Design review of a minibinder against glutaredoxin

The target was a glutaredoxin from Gammaproteobacteria, a member of a family of small thiol-disulfide redox proteins.

Target sequence, possibly one domain of the full protein: MPKIEIYTKSYCPYCKAAKQTLNSMGLSYREIEVSTSQALFNEMVNRSQRKTVPQIFVGDVHIGGYDDLVIAIKNGQFKKALAH

Starting binder, 69 residues: GNSYNFSEEELASFLLQMLDDPDPEVAVDQFIRFVGERAFLRIARRLPPHRRRKAYRLFRRYLRRKAAQ

Backbone model:
């Protein structure tokens, strides 16, 4: 199982941007598409306390959405989460 | 970038799906911020009339929220 999980909707352009960022870093991730599953959407909300996509996790560490991912990469917090 | 390597056909398809999202106001807000206001209006004109009217309605609500900030 990849350490990185990303909750997405197929029609969300920020979700595409997040996946492209992870791909450019050579990282594997599990995509959890929520648009047609209330259960998966509720799982995302329960884990993240957020109702928007994308939501990115590294293991149990909540990174956040696309803007949070960009910040976490720049400030070293994303690499720290990967090492945990 | 605001188009981020998507064709205008792909962007129109995304907008159609966002209009049917359970929370379309939030989805369309994110889309407007992604593509920009001028591009949003160009993309919305490609929709069937009844879908376009909903898109314009949500755009006007976005502008009102922005003006109230």
């Amino acid at each position: 199982m990849p350490k990185i999980e990303i909750y997405t909707k197929s029609y969300c352009p920020y979700c595409k941007a997040a996946k492209q960022t992870l791909n450019s870093m050579g990282l594997s991730y599990r995509e959890i598409e929520v648009s047609t599953s209330q259960a998966l959407f509720n799982e995302m909300v329960n884990r993240s306390q957020r109702k928007t996509v994308p939501q990115i996790f590294v293991g149990d560490v909540h990174i956040g959405g696309y803007d949070d991912l960009v910040i976490a990469i720049k400030n070293g917090q994303f690499k720290k989460a990967l090492a945990h | 970038g605001n188009s981020y390597n998507f064709s205008e056909e792909e962007l129109a398809s995304f907008l159609l799906q966002m209009l049917d999202d359970p929370d379309p106001e939030v989805a369309v807000d994110q889309f407007i911020r992604f593509v920009g206001e001028r591009a949003f209006l160009r993309i919305a004109r490609r929709l069937p009339p009844h879908r376009r009217r909903k898109a314009y309605r949500l755009f006007r609500r976005y502008l009102r929220r922005k003006a109230a900030q």

The site on the target included loop residues K9 through C12, T52 and V53, and helical residues P13, Y14, K16, A17, Q20 and Y66. The binder met it with Y4, F6 and D21 from loops, F14, Q17 and M18 from helix 1, and Q30, F31 and F34 from helix 2. All structures and outcomes here were computed, not measured. Each variant was made from the running best, initially the starting design, and compared with it.

Y4R+F14E ranked far lower. Binder Y4 had rested against target A17 and Q20, whereas arginine found no lasting partner. E14 kept the phenylalanine's contact with target Y11, and binder E10 gained a salt bridge to target K16. Losing the loop contacts may have been the main cost, but the two mutations were not separated.

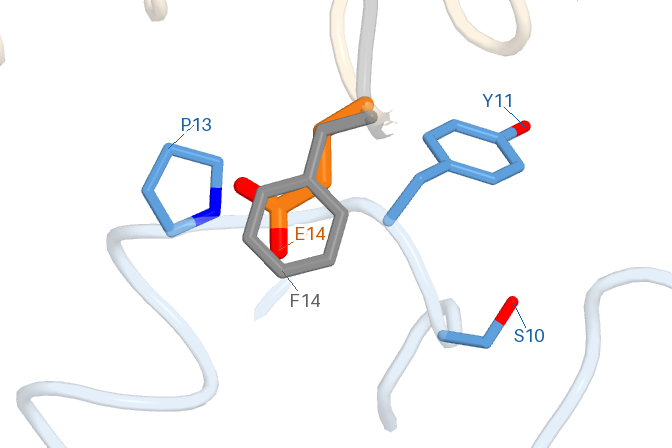
F14E near target S10, Y11 and P13, with the old side chain in gray, the new one in orange and target residues in blue. Here and below, any dashes link polar atoms that lie close in one sampled model; the discussion ignores those that don't recur across predictions.

M18I left predicted binding about the same and was not kept. From helix 1, methionine reached both target Y11 and P13, while the shorter, branched isoleucine reached only Y11. That particular contact with P13 therefore seemed to matter little.

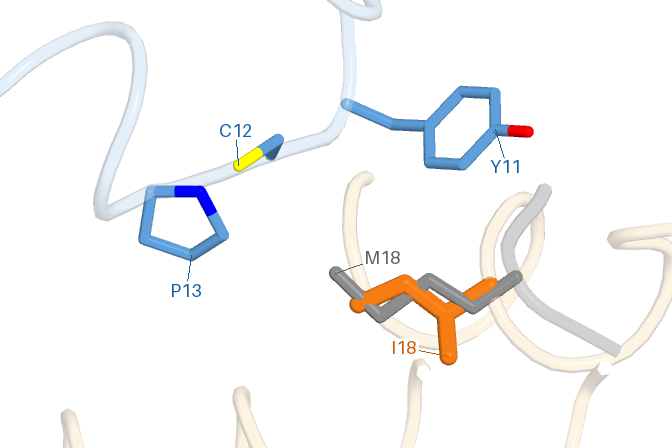
M18I beside target Y11, C12 and P13.

With F6Y+D21E, computed binding went down. Binder Y6 still lay against target P13 and K16, and E21 preserved the salt bridge to target K9 and the hydrogen bond and packing with target Y11. Binder M18 lost touch with P13, but M18I had tolerated that loss, so the contacts did not explain the drop.

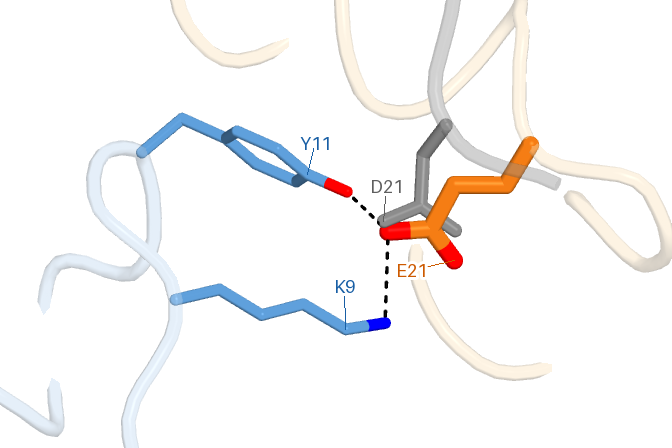
D21E with target K9 and Y11.

Q17E made predicted binding weaker. Glutamine and glutamate both leaned on target Y11 from helix 1, leaving no change in contacts to account for the result. A charge may be harder than a neutral amide to place against that ring.

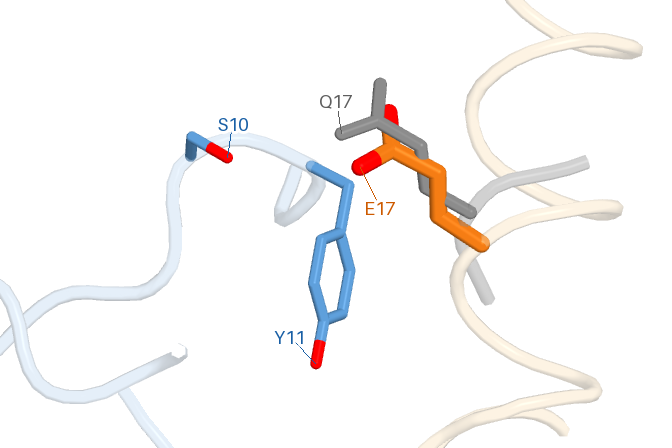
Q17E next to target S10 and Y11.

D21G ranked far lower. The binder's loop aspartate had paired with the positive charge of target K9 while touching and hydrogen-bonding to target Y11. Glycine has no side chain for either job, which probably explains why the variant could not be placed reliably on the target.

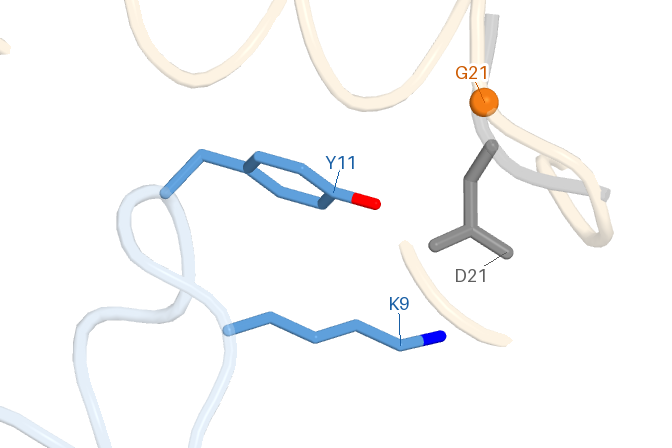
D21G, overlaid on the earlier design's pose, with target K9 and Y11.

Computed binding fell sharply with Q30Y. On helix 2, glutamine had lain against target Y14 and hydrogen-bonded to the backbone of target V53. The variant had no dependable binding geometry, perhaps because a bulky, rigid ring could not put a polar group where the amide had been.

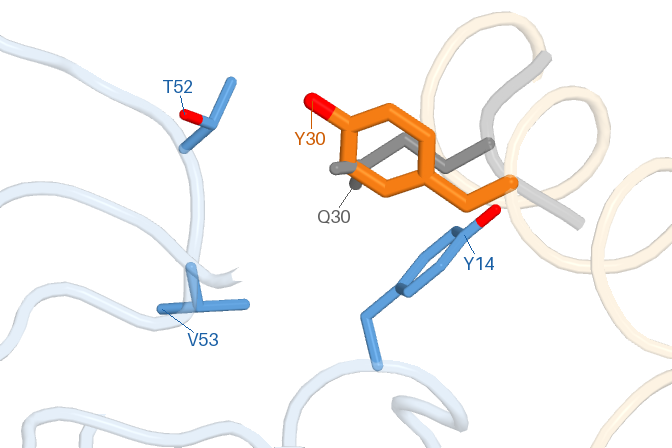
Q30Y among target Y14, T52 and V53.

For D21F, predicted binding was much weaker, and the binder's position became uncertain. Phenylalanine could in principle stack with target Y11, but it offers neither the aspartate's hydrogen bond to that residue nor a charge for target K9. Hydrophobic bulk appeared to be no substitute.

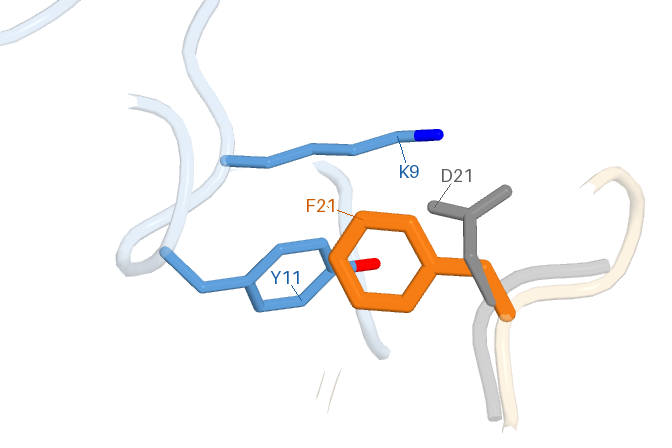
D21F near target K9 and Y11, superimposed on the earlier design's pose.

Q30F+F31I ranked far below the running best. It removed the amide that bonded to the target V53 backbone and the ring that covered target P13, and no convincing complex emerged. Given Q30Y, an aromatic at binder position 30 was a plausible cause, although the share of F31I was unknown.

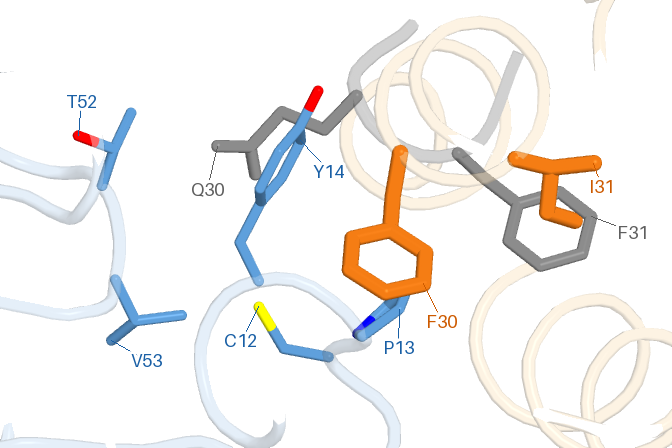
Q30F+F31I on the earlier design's pose, with target C12, P13, Y14, T52 and V53.

F14E+D21M sent computed binding far down. Both original binder residues had touched target Y11, and the variant's placement was too doubtful to assign new contacts. Methionine cannot form the salt bridge to target K9, which fit the losses with D21G and D21F without clearing F14E.

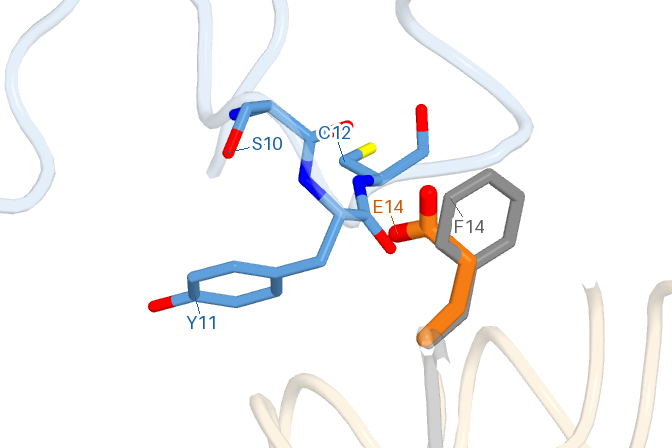
F14E beside target S10, Y11 and C12, with the variant aligned to the earlier design's pose.

D21H+F34S ranked far lower, with no reliable docked arrangement. Histidine took away the negative charge facing target K9, and serine removed the helix 2 ring that had covered target P13 and Y14. Either loss might have been enough.

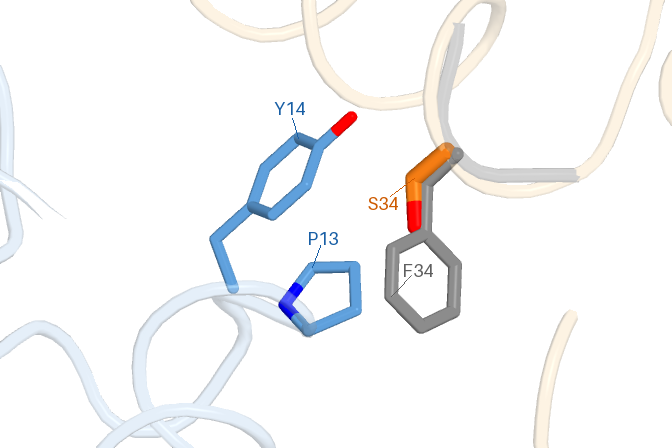
F34S with target P13 and Y14, overlaid on the earlier design's pose.

With F14M+D21K, predicted binding was far weaker, and the binding mode was unresolved. Methionine kept binder position 14 hydrophobic, but lysine reversed the charge that had paired with target K9. Repulsion there was a reasonable inference, though D21K was not tried alone.

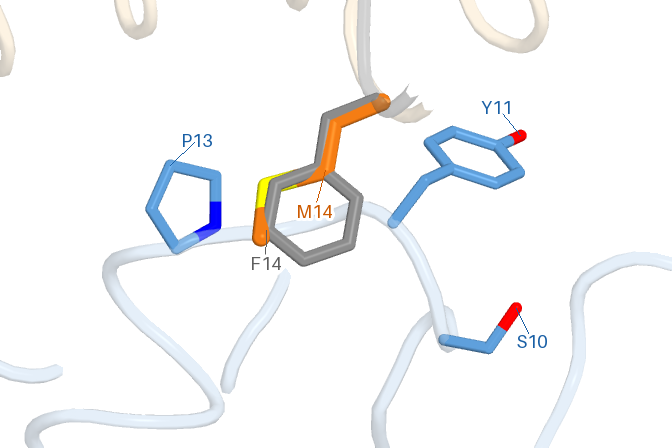
F14M near target S10, Y11 and P13, shown on the earlier design's pose.

F14L ranked about level, so the starting design remained the running best. Leucine sat against target Y11 as phenylalanine had, suggesting that this helix 1 position did not need an aromatic ring.

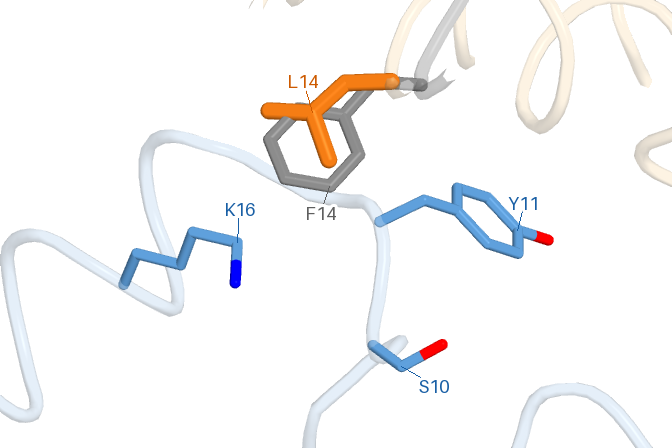
F14L with target S10, Y11 and K16.

F34W brought computed binding down steeply. The phenylalanine on helix 2 had lain across target P13 and Y14, and with tryptophan the binder could no longer be positioned with any certainty. The larger double ring may not have fitted in the same space.

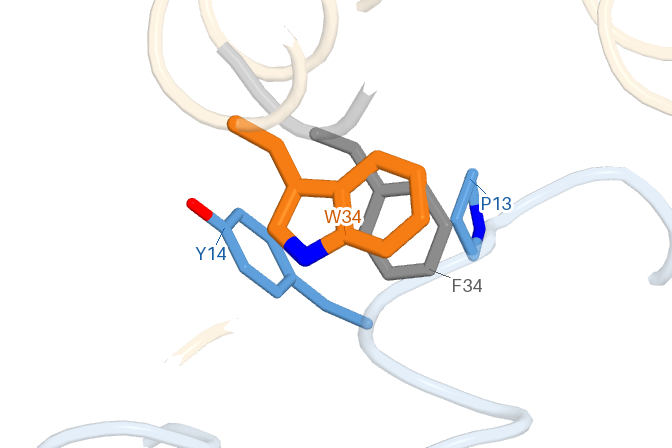
F34W beside target P13 and Y14.

F14D+F31M ranked far higher and became the running best, carrying both mutations forward. Binder D14 stayed against target Y11 and added a salt bridge to target K16, which also paired with binder E10. On helix 2, M31 only grazed target P13, where F31 had rested, and binder F34 now reached target A17 as well.

Two acids around the lysine plausibly improved the charge match, and the flexible methionine may have let helix 2 settle differently. Neither mutation was tried alone, so the credit belonged to the pair. The E10 bridge was no guarantee in itself, having also appeared in Y4R+F14E.

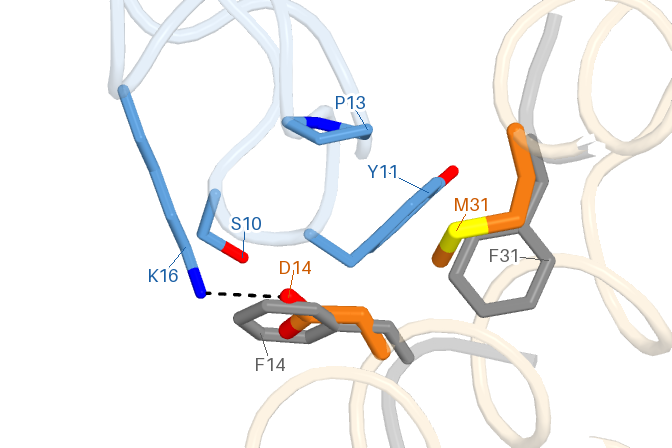
F14D+F31M with target S10, Y11, P13 and K16.

F6M left computed binding essentially unchanged and was not carried forward. In the running best, this loop phenylalanine lay against target K16 and Q20. Methionine touched target P13 and K16 instead, and binder Y4 lost its packing against target Y66. A flexible hydrophobic side chain seemed to serve about as well as the ring.

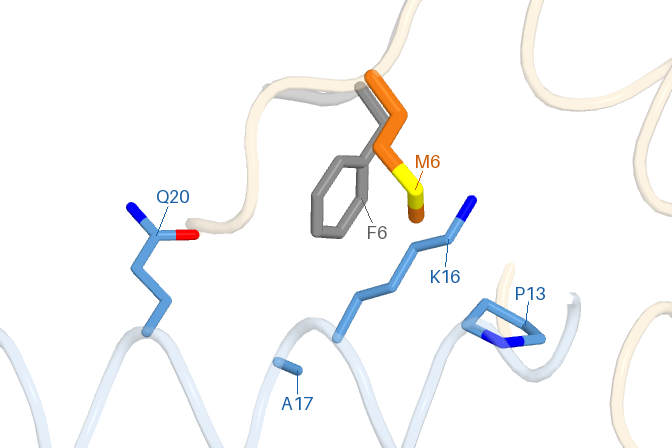
F6M near target P13, K16, A17 and Q20.

For F6W+D14L, predicted binding was much weaker. Tryptophan rested on target P13 and K16, the same shift that had been harmless in F6M. Leucine still touched target Y11, but the salt bridges from binder D14 and E10 to target K16 both disappeared, as did binder F34's contact with target A17. This supported a role for the acid at position 14, although the bulk of tryptophan could also have contributed.

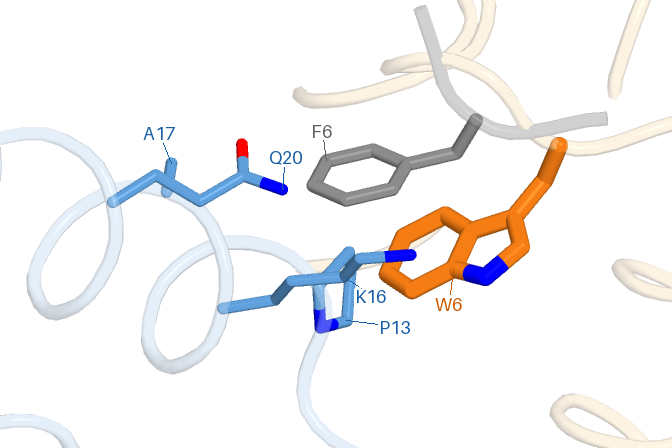
F6W among target P13, K16, A17 and Q20.

Q30E+F34I ranked far lower. Glutamate stayed against target Y14 but lost the hydrogen bond to the target V53 backbone, possibly because a carboxylate cannot donate one as an amide can. Isoleucine covered target P13 and Y14 without reaching A17, and binder Y4 traded its packing with target Y66 for P13. The costs of the two helix 2 mutations could not be told apart.

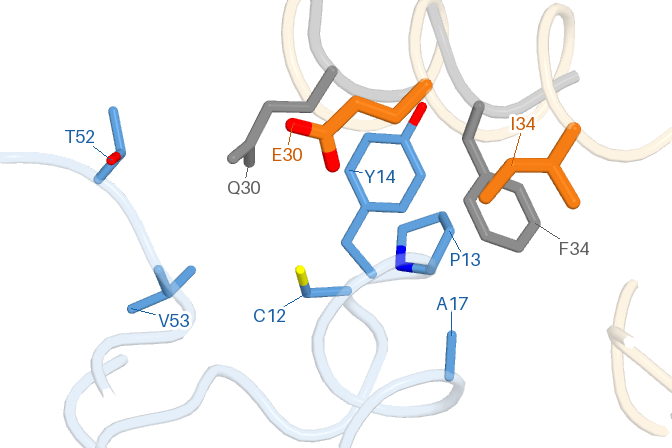
Q30E+F34I with target C12, P13, Y14, A17, T52 and V53.

With Y4H, computed binding went up, and the variant became the running best. The loop tyrosine had touched target A17, Q20 and Y66, with hydrogen bonds to target T21, Y66 and the A17 backbone. Histidine kept the A17 packing and the bond to Y66, gave up the rest, and formed a hydrogen bond to Q20. The smaller polar ring may have suited this partly polar patch, though the contacts alone did not settle why it gained.

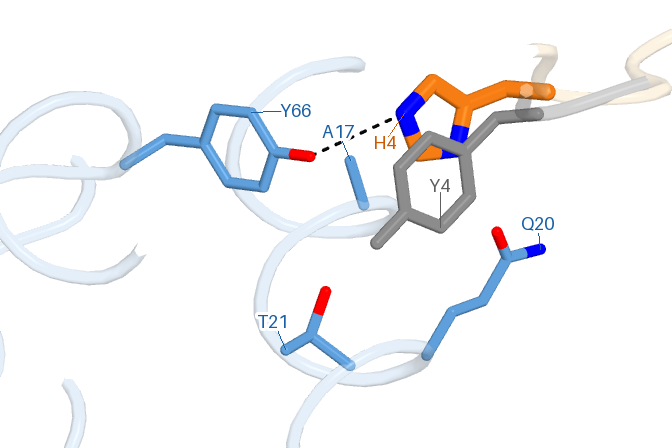
Y4H beside target A17, Q20, T21 and Y66.

The overall best design carried Y4H+F14D+F31M. It ranked far higher than the starting design, and its interface was predicted with confidence.

Final binder: GNSHNFSEEELASDLLQMLDDPDPEVAVDQMIRFVGERAFLRIARRLPPHRRRKAYRLFRRYLRRKAAQ

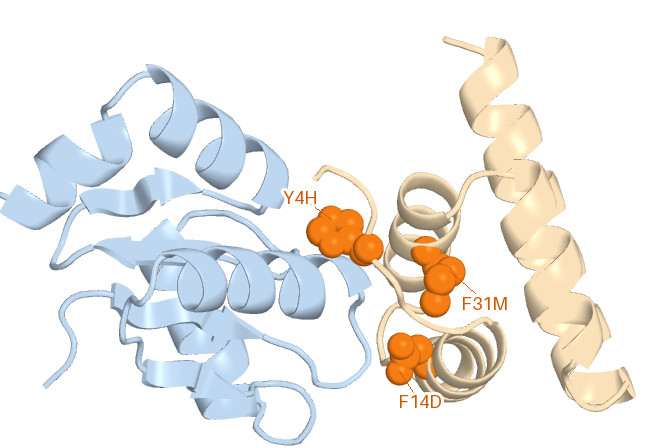
The whole final complex, with the target in pale blue, the binder in pale orange and the side chains changed by Y4H+F14D+F31M as orange spheres.

The predictions favored a binder that offered acids to two target lysines and covered the surface formed by target Y11, P13 and Y14. On the binder, that meant aspartate at 21 for target K9 and Y11, glutamine at 30 for the target V53 backbone, and phenylalanine at 34 over target P13, Y14 and A17. They also favored D14 with E10 facing target K16, a gain seen only alongside M31 next to target P13, and histidine at 4 bonding to target Q20 and Y66. Binder positions 6 and 18 were more forgiving, each accepting another hydrophobic side chain of moderate size.

The predictions argued against removing the acid at binder position 21, placing an aromatic ring at 30, enlarging 34 to tryptophan, or turning the amide at 17 into an acid. Arginine at 4, tyrosine or tryptophan at 6, glutamate at 21 or 30, and smaller side chains at 34 were also suspect, but each was seen only in combination with another mutation.